# A nanobody against a bacterial helix-turn-helix domain

## The target and its site

The target is a bacterial protein containing a helix-turn-helix domain, a fold often used to bind DNA. The site spans a short loop, the helices flanking it and a later helix with a largely nonpolar face.

Target sequence: MAHQETGAERLLTEAEVADRLSVKRQTLQAWRARGHGPGFIKVGAAVRYSSAAVAAWLATRTVTPRVGRGGVAL

The binder is a nanobody (VHH) of 119 residues.

Starting design: QVQLVESGGGLVQAGGSLRLSCGASGTSSVPPNMGWYRQASGKQRELVASIFINGITDYADSVKGRFTISRDNAKNTVYLQMNSLKPEDTAVYYCKAIELEGLDLSSYWGQGTQVTVSS

Co-folded model of the target and the binder:
């Protein structure tokens, strides 16, 4: 049951996202500076992330293996 | 459900090495990220190292150059090679795996393995 829709959504802090993704906060900061990482918004000076943006970004990080070139095998 | 099984902890002299392993079973797909955290007595659990399915890694500053994380995606196993160990590396080390099903991000933890570095 995927009921983590916008109705229950809250924005995540940088610390929460770092914890969820098992990266340092500094890594998130570097990603943002280079235009990488999960989508974020600014609320004043604070950076916030939606859980949906984090999940979507992580999904793009799931590489489909390219095994056995010659017409591909997965 | 997902189970994580750690091994390789123990007692070692400062300057020594240990290699931790963590195998994941019951996963629906290869975990996008696996990693290691540690918790010393009386302290908060902290990230040690993590590795994404595509090989990108992240390390705590305190372990860079001494610890190396790697993974075997075919076996859903992550390894932590710990060299030049120091007494301050003494902690319970926990394996963590992240799983993504649709838009649901879940975390799974191992039971922990003790690493004790004597001076």

Residues are numbered sequentially along each chain, without an antibody numbering scheme. All structures and outcomes here are computed, so changes in binding are predictions rather than measurements.

Initially, the target's S22–K24 loop meets the nanobody's framework and CDR2, while target L21, W57 and L58 meet nonpolar side chains from the CDRs. Each variant is built on, and compared with, the best design so far, called the working design. All substitutions are in the binder.

## CDR2 and the S22–K24 loop

S50N+D104S is predicted to be severely damaging. Binder S50, in CDR2, lies against target S22 and hydrogen-bonds to its backbone, while D104, in CDR3, has no lasting contact. The variant cannot be placed reliably on the target. Asparagine may be too large for the serine's niche, but the paired change leaves the cause open.

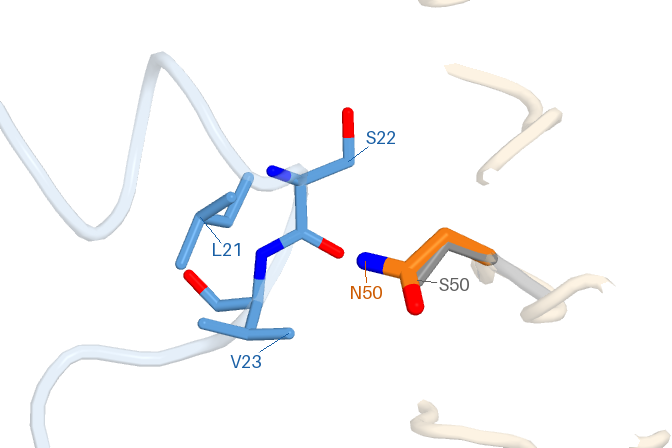
S50N laid onto the earlier pose near target L21, S22 and V23, with the old side chain gray, the new one orange and target residues blue. Throughout, dashed lines are the polar contacts of just the one model drawn; the text goes by what most predictions agree on, which may be fewer bonds.

S50T scores below the working design. Threonine still touches target S22 but loses the backbone hydrogen bond, and binder L105 leaves target R20. The added methyl group probably keeps the hydroxyl from pointing where serine's does.

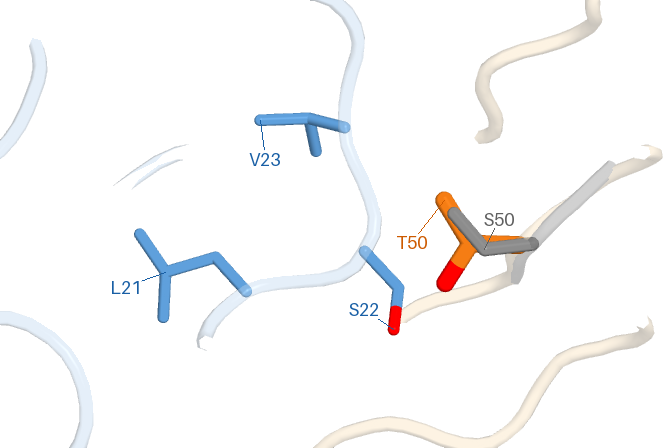
S50T beside target L21, S22 and V23.

With D58F+D104Y, computed binding goes down sharply. Binder D58, in CDR2, rests against target V23, K24 and T27, forms a salt bridge with K24, and hydrogen-bonds to the K24 backbone and to T27. Phenylalanine can supply none of these polar interactions, a plausible reason why no convincing pose emerges, although D104Y may contribute.

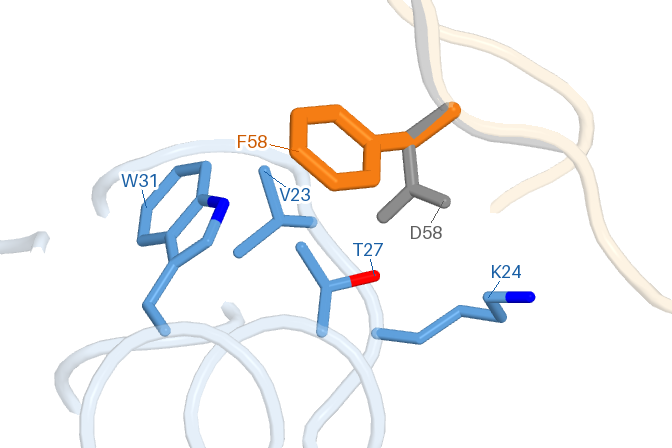
D58F laid onto the earlier pose among target V23, K24, T27 and W31.

## The nonpolar face around target L21 and L58

N33I is expected to enhance affinity. The CDR1 asparagine only grazes target L21 and S22, whereas isoleucine settles against L21 and L58. Binder L105 also shifts from target R20 to A55. Replacing a polar amide with hydrocarbon beside these leucines likely buries nonpolar surface more effectively. N33I enters the working design.

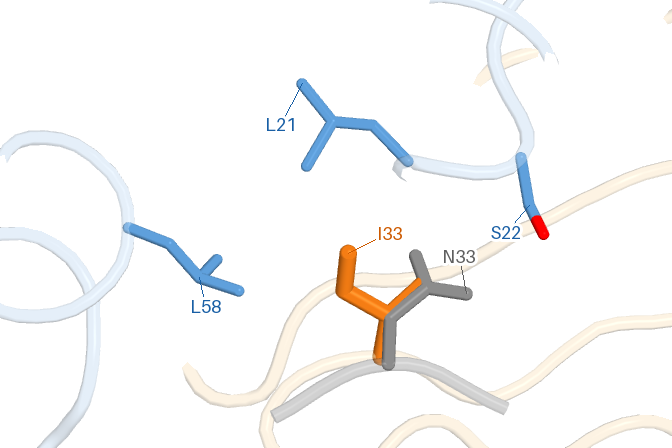
N33I with target L21, S22 and L58.

F52W is expected to reduce affinity. In CDR2, F52 now lies against target V23, W57 and L58. Tryptophan keeps W57 and L58 and reaches W31 and R61, but gives up V23. In CDR3, L103 gains target A56 while L105 loses A55. The larger ring seems to sit differently, and its wider reach does not yield a better fit.

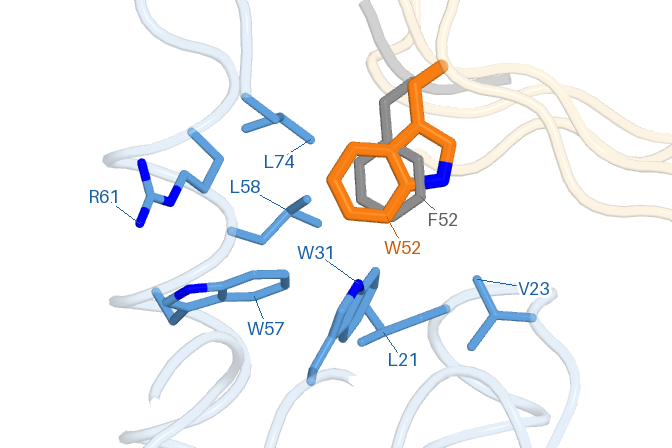
F52W among target L21, V23, W31, W57, L58 and R61.

## From target S22 across to L58

S50D scores far below the working design. The serine's hydrogen bond to the target S22 backbone has no identifiable replacement, because the variant lacks a dependable pose. A carboxylate is larger than a hydroxyl, normally cannot donate a hydrogen bond and is costly to bury, any of which could matter here.

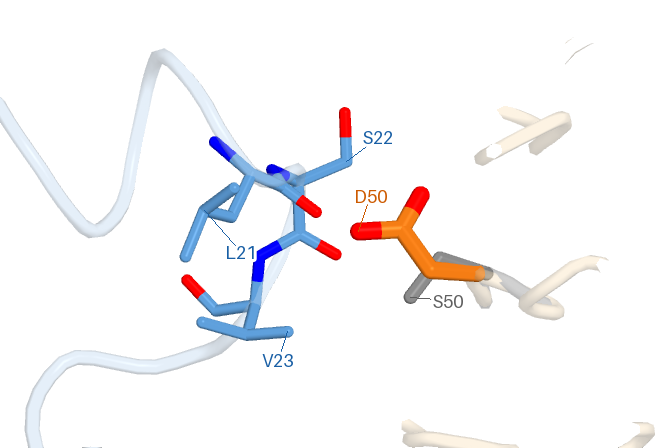
S50D laid onto the earlier pose beside target L21, S22 and V23.

P32Y+K96L is predicted to be very damaging. Binder P32, in CDR1, touches target L58 and T62, while K96, in CDR3, hydrogen-bonds to S22 and the backbone of D19. The variant's position on the target is uncertain. Tyrosine may crowd the helix, and leucine cannot make lysine's hydrogen bonds, but their effects cannot be separated.

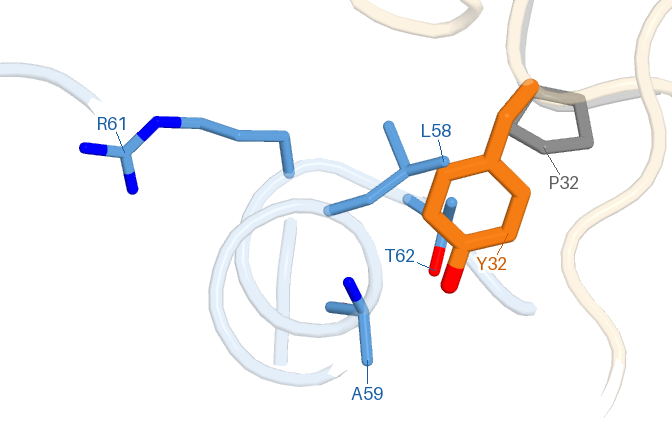
P32Y laid onto the earlier pose near target L58, A59, R61 and T62.

With P32A alone, computed binding goes up. Alanine stays against target L58 and lets go of T62, so added contact does not explain the gain. Removing the proline ring may let CDR1 settle more comfortably against the helix. The working design takes on P32A.

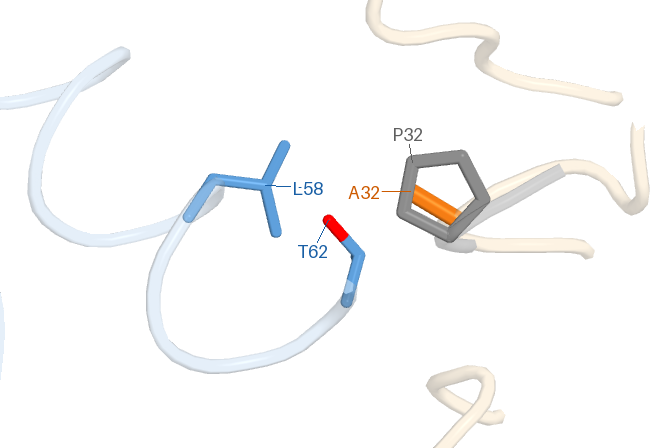
P32A next to target L58 and T62.

F52L+I98Q is expected to reduce affinity greatly. Leucine at 52 retains target L58 but loses V23 and W57. In CDR3, I98 lies against target L21, and glutamine trades that contact for hydrogen bonds to S22 and the R20 backbone. Binder L105 moves from target A55 back to R20. The new polar bonds apparently fail to repay the lost packing, though neither substitution is tested alone.

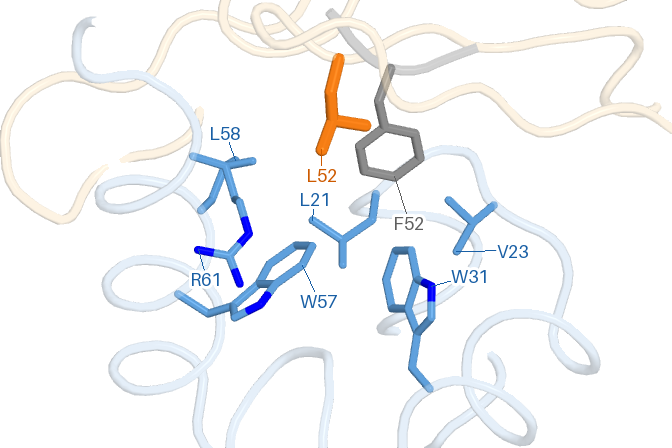
F52L among target L21, V23, W31, W57, L58 and R61.

## Along CDR2, between target T62 and K24

I53L is predicted to be tolerated, with little change in binding. Both isomers rest against target T62, which suggests that branching matters little at this edge of the site. The working design keeps isoleucine.

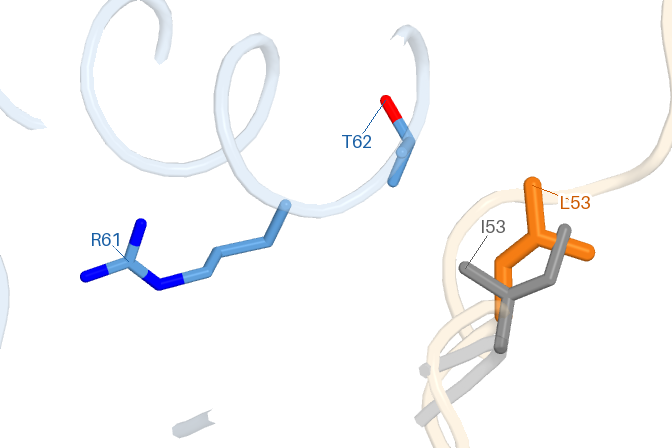
I53L beside target R61 and T62.

D58E scores below the working design. Glutamate preserves the salt bridge with target K24 and the hydrogen bond to T27, but loses the bond to the K24 backbone and the close fit against T27. The charge is unchanged, so the extra methylene probably carries the carboxylate beyond its best position.

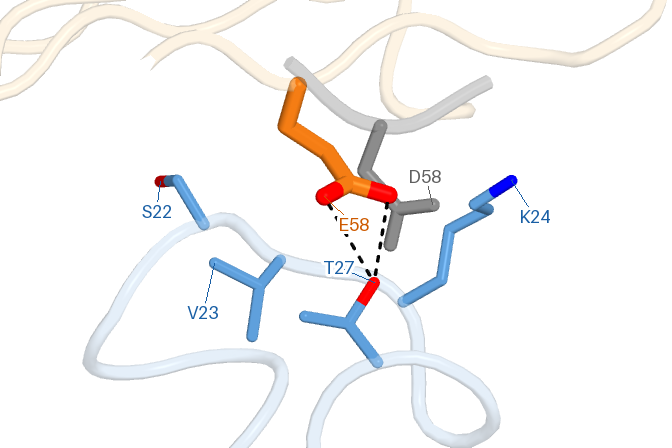
D58E with target S22, V23, K24 and T27.

I56M leaves computed binding essentially level. Binder I56 has no persistent partner, while methionine reaches target W31. Sulfur can sit well against an aromatic ring, but ordering a flexible side chain may offset the benefit. The substitution is not kept.

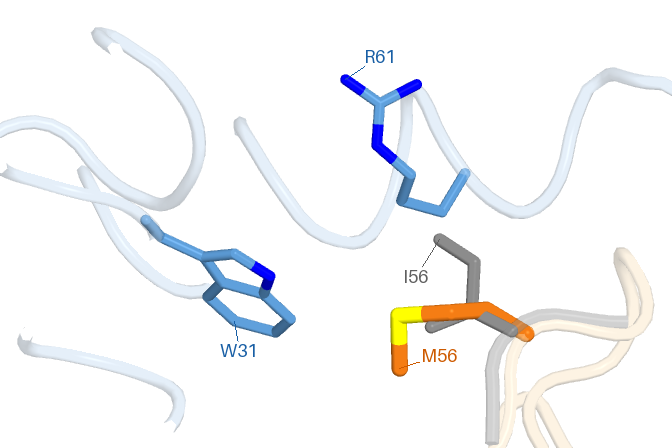
I56M near target W31 and R61.

D58M is predicted to be highly damaging. Methionine offers no carboxylate for target K24 and T27, and the variant finds no reliable pose. Because this substitution stands alone, it supports the inference that the aspartate's polar interactions help anchor the complex.

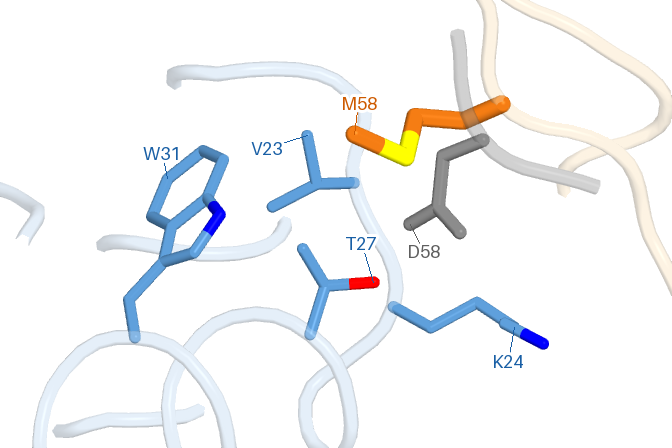
D58M with target V23, K24, T27 and W31.

## Target L21, L58 and the neighboring R61

With I33F, computed binding falls steeply. Binder I33 fits against target L21 and L58, whereas the phenylalanine variant cannot be positioned with any certainty. Both side chains are nonpolar, so the ring is probably too large or too flat for this space.

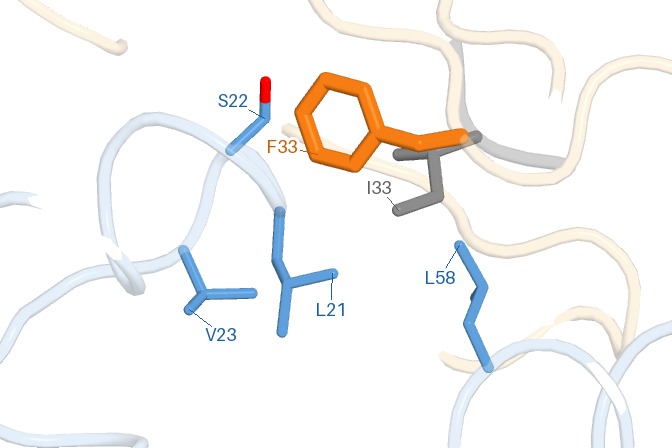
I33F laid onto the earlier pose among target L21, S22, V23 and L58.

N54R+I98T is predicted to be advantageous. In CDR2, N54 only brushes target R61, while arginine lies against it. Despite their like charges, arginines can associate through their aliphatic stems or stacked guanidinium groups. Threonine at 98 gives up target L21 and makes only a glancing contact with R20. The arginine contact could account for the gain, but neither change is isolated. Both join the working design.

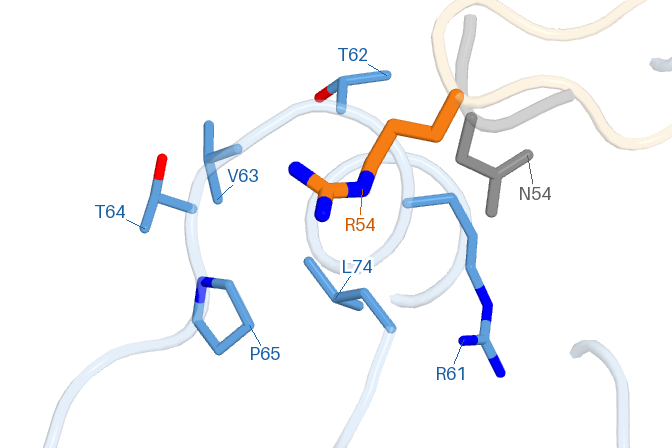
N54R beside target R61, T62, V63, T64 and P65.

## The K24 loop and the adjoining helices

D58S scores far below the working design. Serine touches only target V23, abandoning the salt bridge with K24 and the hydrogen bonds to its backbone and to T27. Polarity alone appears insufficient when the side chain is short and uncharged.

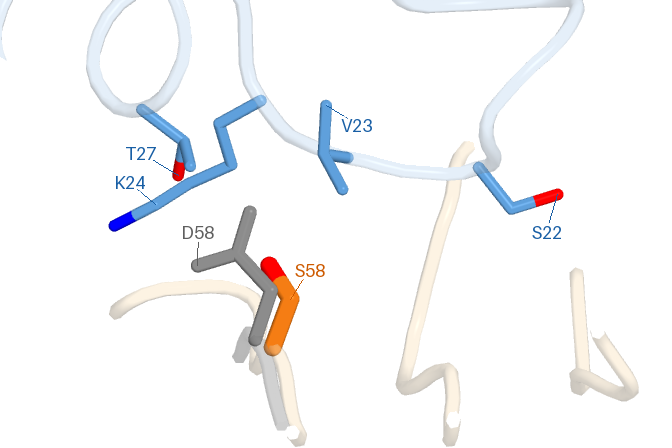
D58S with target S22, V23, K24 and T27.

I33L is expected to reduce affinity markedly. Leucine meets target L21 and L58 just as isoleucine does, so the contacts do not explain the loss. Isoleucine branches closer to the backbone, which may better suit the available space or the local conformation.

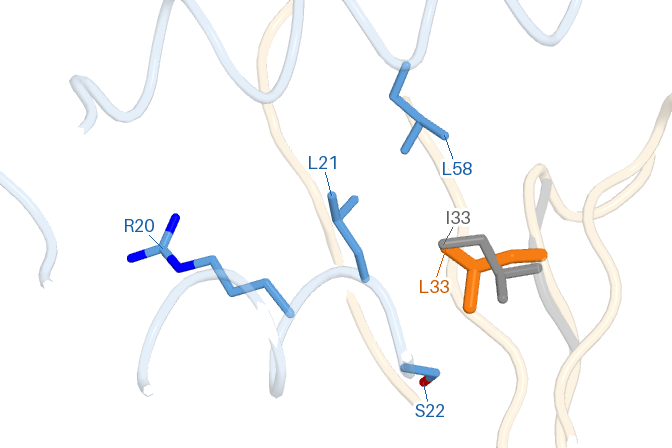
I33L among target R20, L21, S22 and L58.

L105I is predicted to be tolerated, scoring about level with the working design. Either side chain at this CDR3 position covers target A55 and L58. The exchange of isomers that matters so much at binder position 33 matters little here, perhaps because there is more room. Leucine stays.

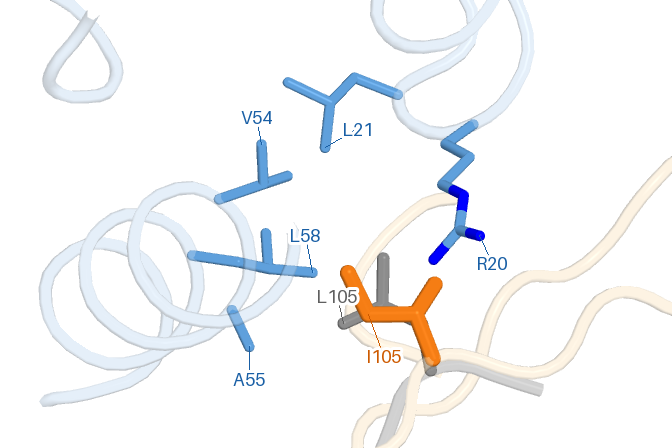
L105I near target R20, L21, V54, A55 and L58.

I56E+L103T makes no appreciable difference to computed binding. Binder position 56 exchanges a faint contact with target W31 for a salt bridge with R61, while threonine at 103 largely loses leucine's contact with target A55. A gain and a loss may cancel, or both may be minor. Neither substitution is adopted.

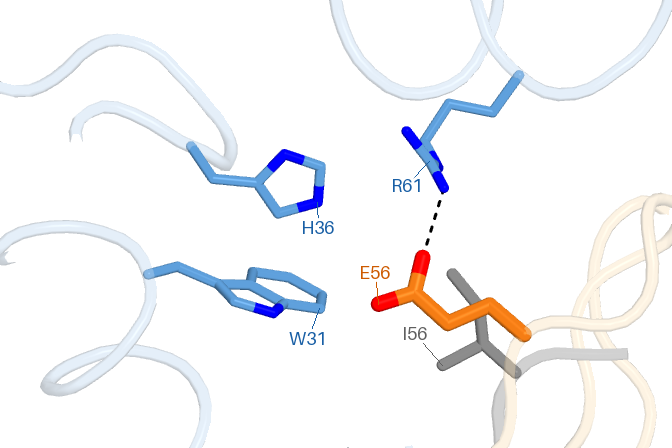
I56E with target W31, H36 and R61.

## What the target wants from a binder

The best design carries P32A+N33I+N54R+I98T. It scores far above the starting design, and its interface is predicted with confidence.

Final design: QVQLVESGGGLVQAGGSLRLSCGASGTSSVPAIMGWYRQASGKQRELVASIFIRGITDYADSVKGRFTISRDNAKNTVYLQMNSLKPEDTAVYYCKATELEGLDLSSYWGQGTQVTVSS

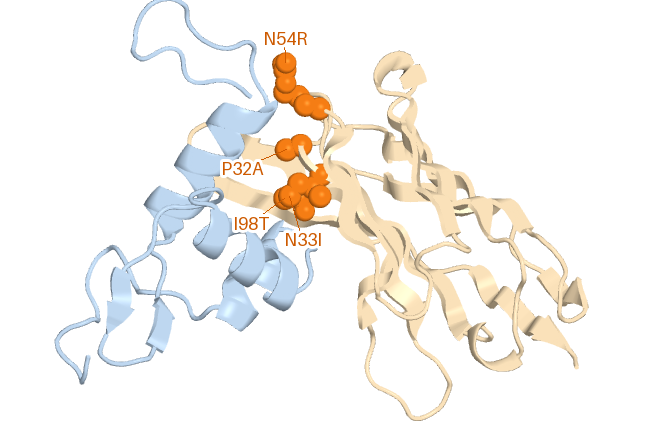
The whole final complex, with the target pale blue, the binder pale orange and side chains that differ from the start shown as orange spheres.

At the target's S22–K24 loop, the predictions favor precisely placed polar groups. Binder position 58 does best with aspartate, whose charge and length suit target K24 and T27, and position 50 with serine, which bonds to the S22 backbone. Around them, binder Y37 and K96 hydrogen-bond to S22, L47 covers S22 and V23, and D61 and the Y59 backbone engage K24. These supporting residues are not tested individually.

On the nonpolar face, the predictions favor a particular shape: isoleucine at binder position 33 against target L21 and L58, phenylalanine at 52 against V23, W57 and L58, and a small alanine at 32. Binder L100, L103 and L105 cover the helix around target A55. Arginine at binder position 54 and threonine at 98 are favored as a pair, while 53, 56 and 105 accept the replacements tried without a clear gain.

The predictions argue against enlarging or charging binder position 50, lengthening or neutralizing 58, placing tryptophan at 52, and using leucine or phenylalanine at 33. At this site, an added contact is not enough to raise computed binding, and even a conservative substitution can lower it.